# Reading a Nanobody Interface on a DUF2922 Domain

Target, the DUF2922 domain-containing protein from Cerasibacillus: MKNLELKFKNVDGKIVTLSLEEPIEPIDPAEVNQVMEDIIAADAFTSKGGGLVEKYSAQITERYVQQIELT

Starting binder, a nanobody: QVQLQESGGGLVQAGGSLKLSCTASGLTFSLKTVGWFRQIARKKREFVASIITGLGAKNYLDSVKGRFIISRDDAKNTLYLQMNSLKPEDTAVYYCAAAKRPTYGRDVDGYDYWGQGTQVTVSS

A model of the two together, with the target as the first chain:
């Protein structure tokens, strides 16, 4: 399963990560960029989310698990 | 401007499955986040799952991960919630919600449109 990780800086300079599952592939970088800008704009107008100020990075992560049988 | 109508609620035994539907009408192309919330009796509405429509990317409440599956049918303007391995604590009124902007998907205040809710009751 692939995760899309959107990373932002908040007003304190800390990195805040929003992790989302199963993004549509192939990933459109322009759409990711636009969504991140819209999230920052919406966060500035909510009473609970006034902390995001800029985009930091975006990445796809995938976890692979192979069980190792123990004796 | 946008109307949401849920369906598919009902009574189901623990361990069972139920599929909720939410049909959207009006200016539906403007919706950037769609999702499900639930309200357990005498508690605040809590986030269940969401999709950021431009990315197809999904977010889930930790306690429903692996049991609930959110999906969309764009041709029918319909949002679904497949609920599997249901537990009595999943008993709630389930609400469809939508927003004109992408959101984190977890905050009630981030959603612009709401359905009327559909009751899901999971018996022991």
């Amino acid at each position: 399963m692939k995760n899309l990780e959107l990373k932002f800086k908040n007003v304190d300079g800390k990195i805040v990560t929003l992790s989302l599952e199963e993004p549509i592939e192939p990933i459109d970088p322009a759409e990711v960029n636009q969504v991140m800008e819209d999230i920052i704009a919406a966060d500035a107008f909510t009473s609970k989310g006034g902390g995001l100020v800029e985009k930091y990075s975006a990445q796809i992560t995938e976890r692979y698990v192979q069980q190792i049988e123990l004796t | 401007q946008v109307q949401l109508q849920e369906s598919g609620g009902g009574l189901v035994q623990a361990g069972g499955s139920l599929k909720l539907s939410c049909t959207a009408s009006g200016l539906t192309f403007s919706l950037k986040t769609v999702g499900w919330f639930r309200q357990i009796a005498r508690k605040k509405r809590e986030f269940v799952a969401s999709i950021i429509t431009g990315l197809g990317a999904k977010n889930y409440l930790d306690s429903v991960k692996g049991r609930f599956i959110i999906s969309r049918d764009d041709a029918k303007n319909t949002l679904y919630l497949q609920m599997n391995s249901l537990k009595p604590e999943d008993t709630a009124v389930y609400y469809c919600a939508a927003a004109k902007r992408p959101t984190y998907g977890r905050d009630v205040d981030g959603y612009d449109y709401w359905g009327q809710g559909t009751q899901v009751t999971v018996s022991s």

Both the complexes and the binding outcomes here are computed from models of target and binder, not measured.

## 1. K58T

Residues are numbered sequentially along each chain. The first incumbent, meaning the best design so far, is the starting binder. Its K58, in CDR2, pairs with target E21 backbone to backbone, lies against that residue, and forms a salt bridge with target E22. The mutation K58T puts a short, neutral, polar side chain there. How does the candidate compare?

Result: It ranks lower, and the incumbent stays. T58 keeps the backbone pairing and adds a side-chain hydrogen bond to the backbone of E21, but the salt bridge is gone. Losing a positive charge beside two acids is the likely cost.

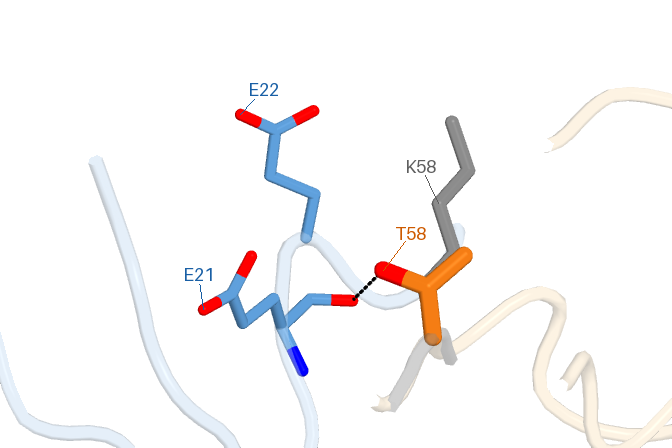
Close-up of K58T with target residues E21 and E22, the old side chain in gray, the new one in orange and the target in blue. Dashes in these pictures mark polar contacts in a single prediction; the discussion ignores those that don't recur across predictions.

## 2. N59P

Next along CDR2, the incumbent's N59 rests on target L20. N59P swaps a flexible polar residue for a rigid ring. What happens to the predicted binding?

Result: A large predicted loss, so N59 stays. The model settles on no trustworthy placement for this candidate, which leaves no new contacts to read. Proline restricts the backbone and lacks the amide hydrogen other residues offer, so a disturbed loop is a plausible cause.

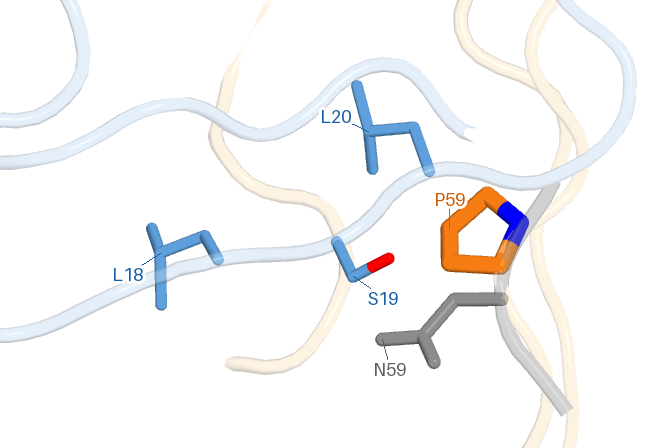
Close-up of N59P with target residues L18, S19 and L20.

## 3. G54S

G54 sits in CDR2, where it only grazes target E31. G54S adds a small hydroxyl-bearing side chain. Does the candidate rank above or below the incumbent?

Result: It is predicted to bind better, and S54 is carried forward. The new side chain makes only light contact, with E31 and now also V35. Serine is small and polar, which suits a spot beside an acid, but contacts this slight do not fully explain the gain.

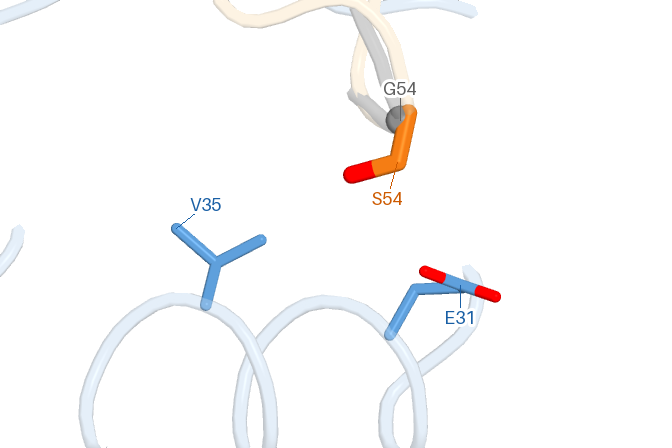
Close-up of G54S with target residues E31 and V35.

## 4. Y104D

In CDR3, the incumbent's Y104 lies against target L18. Y104D replaces a large aromatic ring with a small, negatively charged side chain. How much does the model care?

Result: Hardly at all; the candidate scores level with the incumbent, which is kept. D104 still touches L18. With L18 as the tyrosine's only listed partner in this model, there was perhaps little for the ring to lose, though an acid is no natural match for leucine.

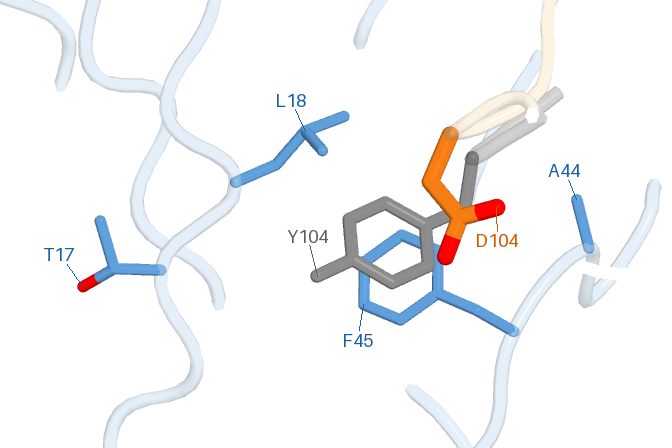
Close-up of Y104D with target residues T17, L18, A44 and F45.

## 5. K58I

Position 58 comes up again, with K58 still paired to the backbone of target E21 and salt-bridged to E22. K58I offers a greasy, branched side chain instead. Where does this candidate land?

Result: Below the incumbent, so K58 remains. I58 keeps the backbone pairing and leans on E21, yet nothing replaces the salt bridge. As with threonine, the missing positive charge is the likely reason.

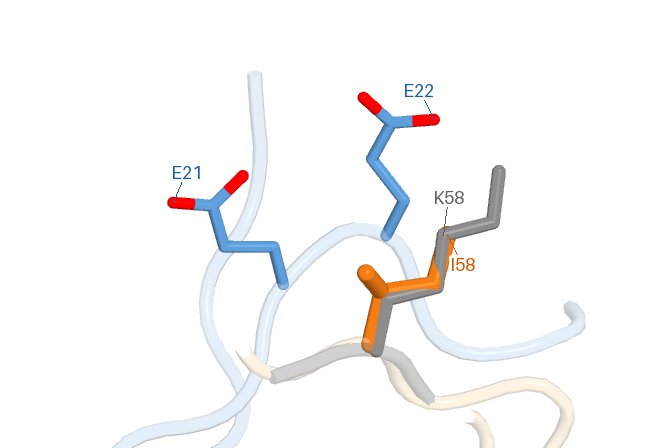
Close-up of K58I with target residues E21 and E22.

## 6. P102S

P102, in CDR3, nestles against target V35 and D38. P102S exchanges the rigid ring for a small, more flexible polar residue. What does that do to the modelled interface?

Result: The interface improves, and S102 joins S54 in the incumbent. S102 touches the same two residues, so the differences lie elsewhere: the binder's I52 and Y104 both now reach target L20, and the side chain of Y104 hydrogen-bonds to the backbone of S19. Releasing proline's rigidity may let the loop settle better.

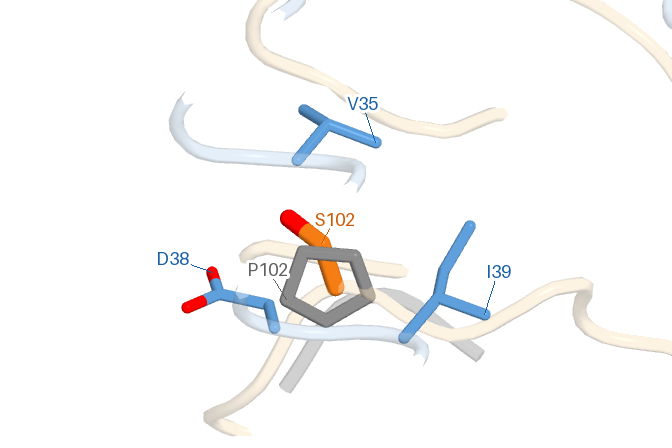
Close-up of P102S with target residues V35, D38 and I39.

## 7. A57R

The incumbent's A57, in CDR2, fits against target L20 and P23. A57R puts a long, positively charged side chain in place of a methyl group. Can the site take it?

Result: Apparently not; the candidate ranks far lower, and A57 stays. The model gives no dependable placement, so the new side chain's contacts are unknown. Sheer size is a reasonable suspect, and the charge has little to gain from leucine and proline.

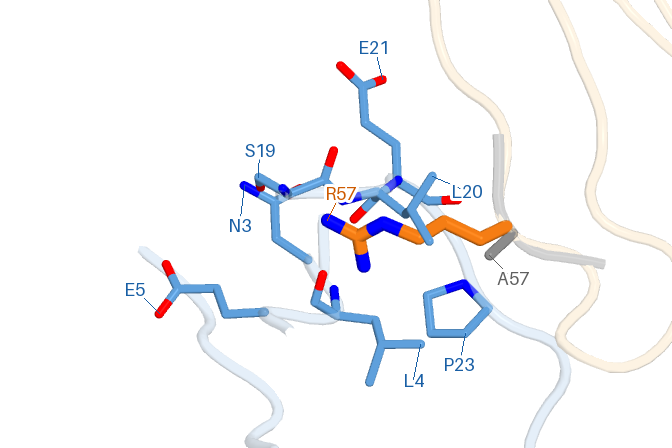
Close-up of A57R, laid onto the earlier design's pose, with target residues N3, L4, E5, S19, L20, E21 and P23.

## 8. A57L

A57L tests the same position, still set against target L20 and P23, with a side chain that is larger than alanine but uncharged and greasy. Does matching the character of its neighbours help?

Result: The predicted loss is again large, and the incumbent is unchanged. L57 does reach L20, P23 and also L4, but the binder's I52 loses L20 and Y104 loses its hydrogen bond to S19. The extra bulk probably shifts the neighbours, costing more than the added greasy contact returns.

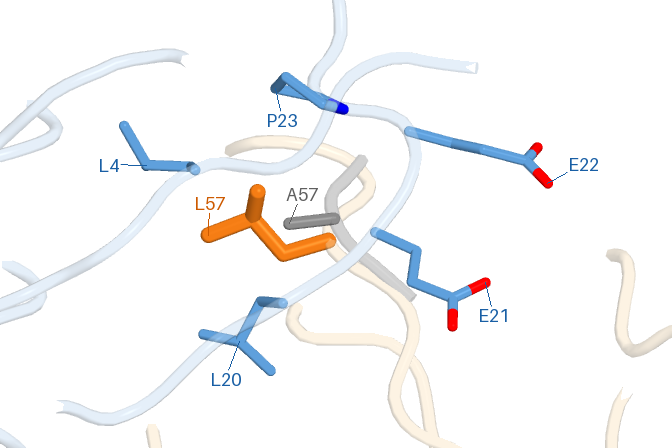
Close-up of A57L with target residues L4, L20, E21, E22 and P23.

## 9. I52L

I52, in CDR2, touches target L20 and V35. I52L keeps the size and greasiness but moves the branch point of the side chain. Is that a neutral exchange?

Result: No, the candidate is predicted to bind worse, and I52 is retained. L52 holds on to L20 but loses V35, while the binder's S54 gains a hydrogen bond to E31 that does not make up the difference. The shape of the side chain seems to matter here, not just its greasiness.

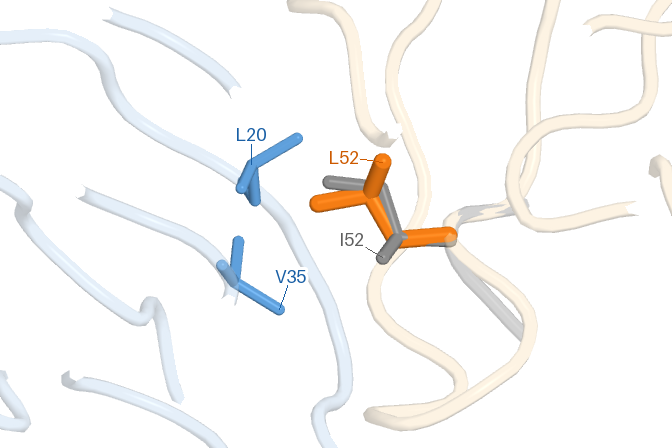
Close-up of I52L with target residues L20 and V35.

## 10. S102L

The incumbent's S102 sits against target V35 and D38. S102L trades the hydroxyl for a bulkier, greasy side chain. With one greasy neighbour and one acidic one, which way does the ranking go?

Result: Sharply down, so S102 stays. L102 touches V35, D38 and I39, and the binder's K32 even forms a salt bridge with D38. The contacts therefore do not explain the loss; a bulky greasy group beside an acid is one possible problem.

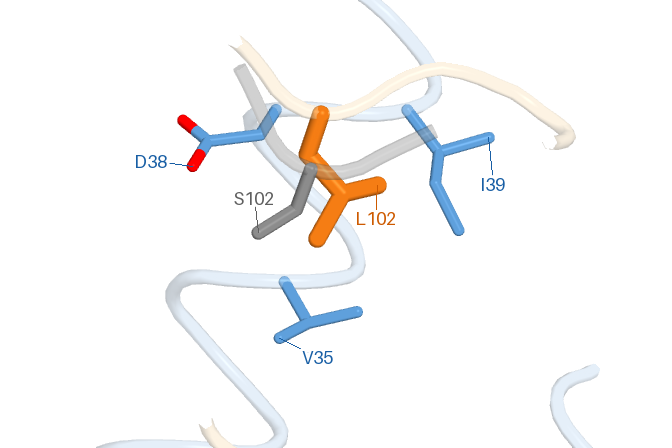
Close-up of S102L with target residues V35, D38 and I39.

## 11. S102A

S102A leaves position 102 small but removes the hydroxyl. S102 lies beside target V35 and D38, as before. Is that hydroxyl needed?

Result: It seems not, as the candidate ranks about level and the incumbent is kept. A102 meets the same two residues. This suggests that the serine's value lies less in its polar group than in being small and free of proline's constraint.

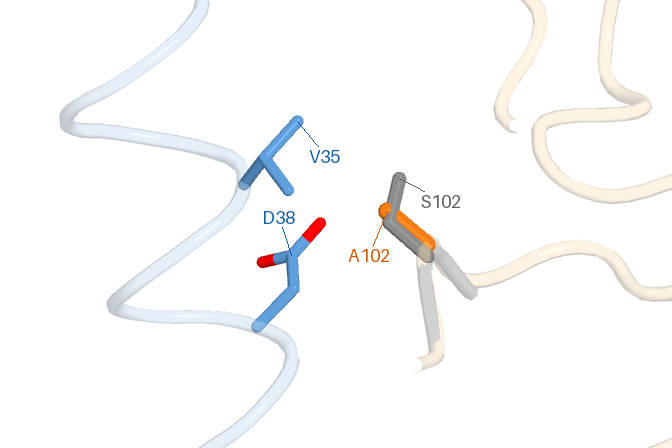
Close-up of S102A with target residues V35 and D38.

## 12. R101L

R101, in CDR3, lies against target A42. R101L removes a positive charge and substitutes a shorter, greasy side chain. Is the arginine earning its place?

Result: The model sees little difference, and R101 stays by default. L101 touches A42 and D38, K32 of the binder forms a salt bridge with D38, and the backbone of S102 hydrogen-bonds to D38 and I39. Why these additions bring no predicted gain is not clear from the contacts.

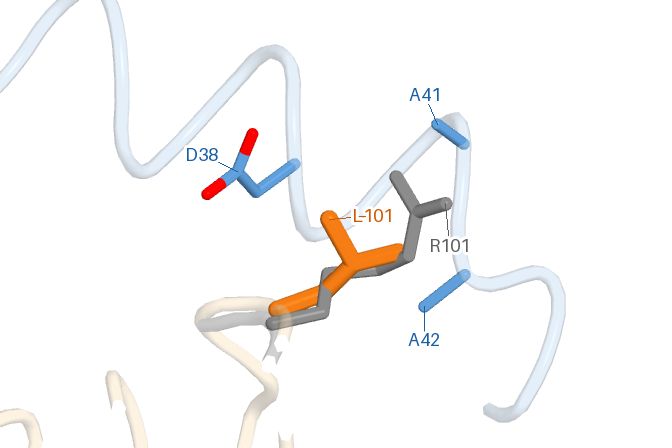
Close-up of R101L with target residues D38, A41 and A42.

## 13. K58Y

K58 still pairs with the backbone of target E21 and bridges to E22. K58Y brings a broad aromatic ring with a hydroxyl. Can surface area stand in for charge?

Result: Not according to the model, which places the candidate below the incumbent. Y58 keeps the backbone pairing and covers both E21 and E22, but carries no positive charge to balance them. Threonine, isoleucine and tyrosine all share that lack.

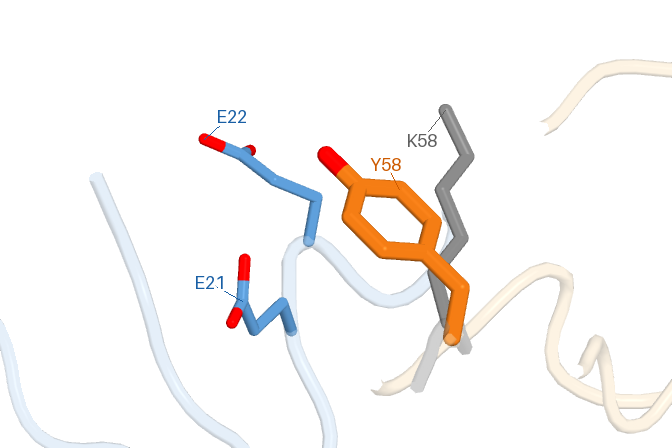
Close-up of K58Y with target residues E21 and E22.

## 14. L55Q

L55, in CDR2, pairs backbone to backbone with target I24, and its side chain meets E31, V32 and V35. L55Q is similar in length but polar. How does the site respond?

Result: The modelled interface deteriorates badly, and L55 is kept. No reliable placement emerges, so there are no new contacts to compare. A polar amide is likely a poor substitute for leucine against the two valines.

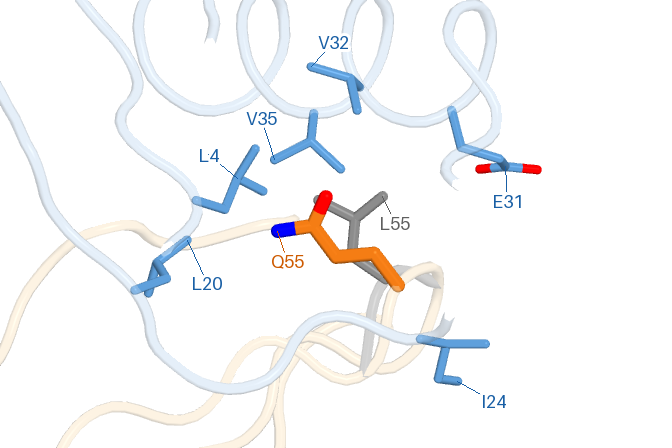
Close-up of L55Q, laid onto the earlier design's pose, with target residues L4, L20, I24, E31, V32 and V35.

## 15. N59S

N59 rests on target L20. N59S keeps the position polar but shortens the side chain. Does the candidate move?

Result: Scarcely; it scores about the same, and the incumbent stands. S59 makes only glancing contact with S19 and L20. The asparagine side chain therefore seems to contribute little, which fits the idea that proline's trouble here comes from its backbone.

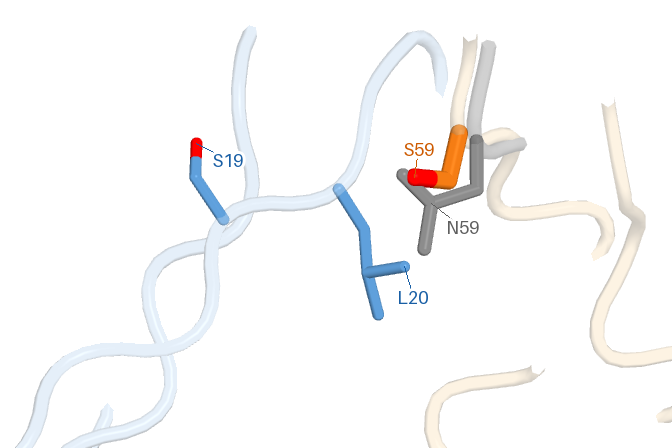
Close-up of N59S with target residues S19 and L20.

## 16. Y104L

In the current incumbent, Y104 touches target L18 and L20, and its side chain hydrogen-bonds to the backbone of S19. Y104L stays greasy but gives up both ring and hydroxyl. What follows?

Result: A predicted loss, so Y104 remains. L104 reaches L18, I39 and L52, and S54 engages E31, but the bond to S19 disappears, I52 loses L20 and S102 loses D38. Leucine cannot make the tyrosine's side-chain hydrogen bond, a likely part of the cost.

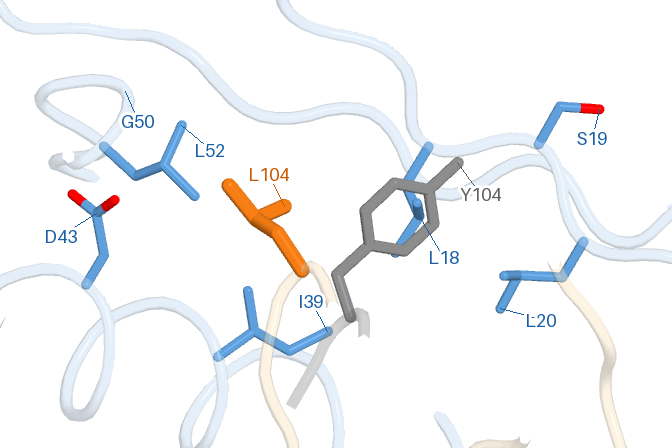
Close-up of Y104L with target residues L18, S19, L20, I39, D43, G50 and L52.

## 17. S102Y

S102 again faces target V35 and D38. S102Y is a large change in size, adding an aromatic ring while keeping a hydroxyl. Is there room?

Result: There seems to be, since the candidate ranks about equal, though not higher, and S102 stays. Y102 touches Q34, V35 and D38, and its backbone hydrogen-bonds to D38. Size alone, then, cannot account for leucine's poor showing; tyrosine's polar hydroxyl may make it more tolerable near the acid.

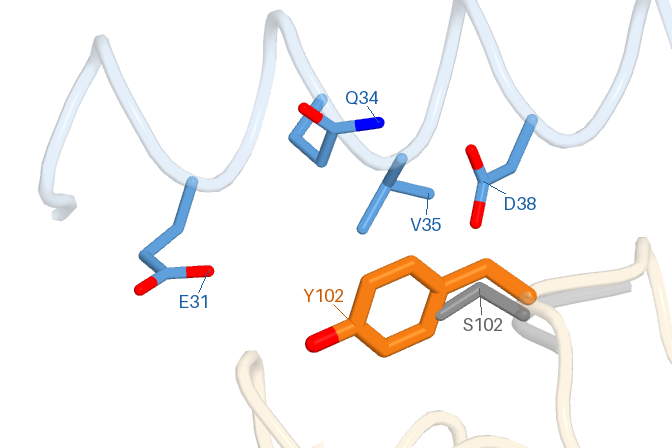
Close-up of S102Y with target residues E31, Q34, V35 and D38.

## 18. L55F

L55 still pairs with the backbone of target I24 and meets E31, V32 and V35. L55F remains greasy but is larger and aromatic. Does more surface help?

Result: The candidate falls far below the incumbent. F55 keeps the backbone pairing and all three side-chain neighbours, and adds L4 and I27. Contacts alone would not predict this; the rigid ring may simply be too big for a space that suits leucine.

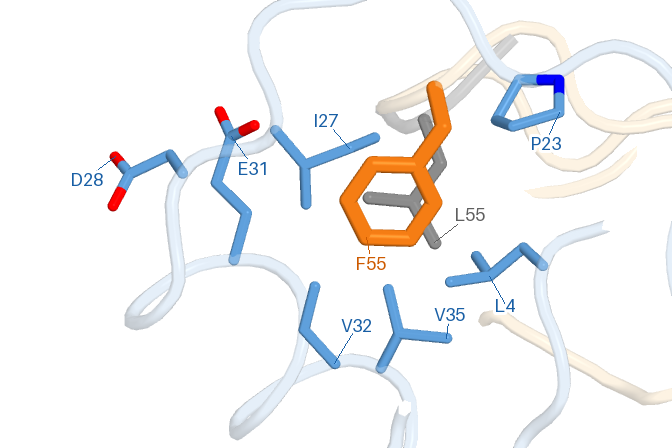
Close-up of L55F with target residues L4, P23, I27, D28, E31, V32 and V35.

## What this target wants from a binder

The overall best is the starting nanobody with G54S and P102S, predicted to bind far better than the start: QVQLQESGGGLVQAGGSLKLSCTASGLTFSLKTVGWFRQIARKKREFVASIITSLGAKNYLDSVKGRFIISRDDAKNTLYLQMNSLKPEDTAVYYCAAAKRSTYGRDVDGYDYWGQGTQVTVSS

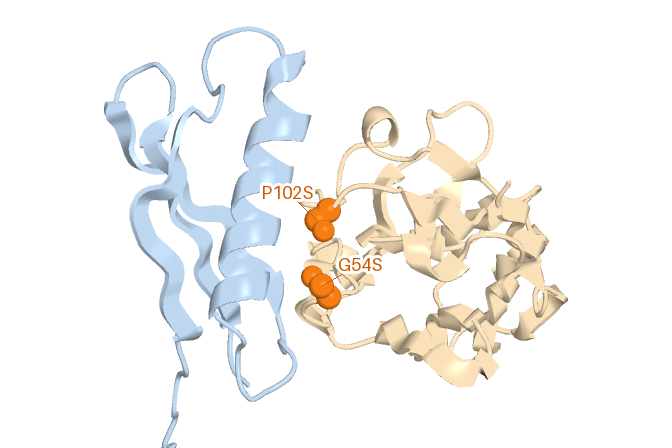
The whole final complex, with the target in pale blue, the binder in pale orange and the side chains that differ from the start as orange spheres.

The predictions favor a CDR2 that matches the target closely. Position 55 wants leucine, neither polar nor aromatic, against V32 and V35. Position 52 prefers isoleucine to leucine, and 57 should stay small beside L20 and P23. Position 58 wants lysine's positive charge near E21 and E22; every neutral replacement tried ranks lower. Position 59 tolerates serine but not proline, while serine beats glycine at 54.

In CDR3, position 102 does better with serine than proline and accepts alanine or tyrosine, but leucine is best avoided. Tyrosine at 104 is preferred to leucine; aspartate came out level there, but only before P102S, when the tyrosine had fewer modelled contacts. Position 101 appears permissive. K65 forms a salt bridge with E21 but was never varied, so its importance remains open.

More contact is not always better: A57L and L55F both gain neighbours and still rank far lower. Fit and charge matching look like the safer guides.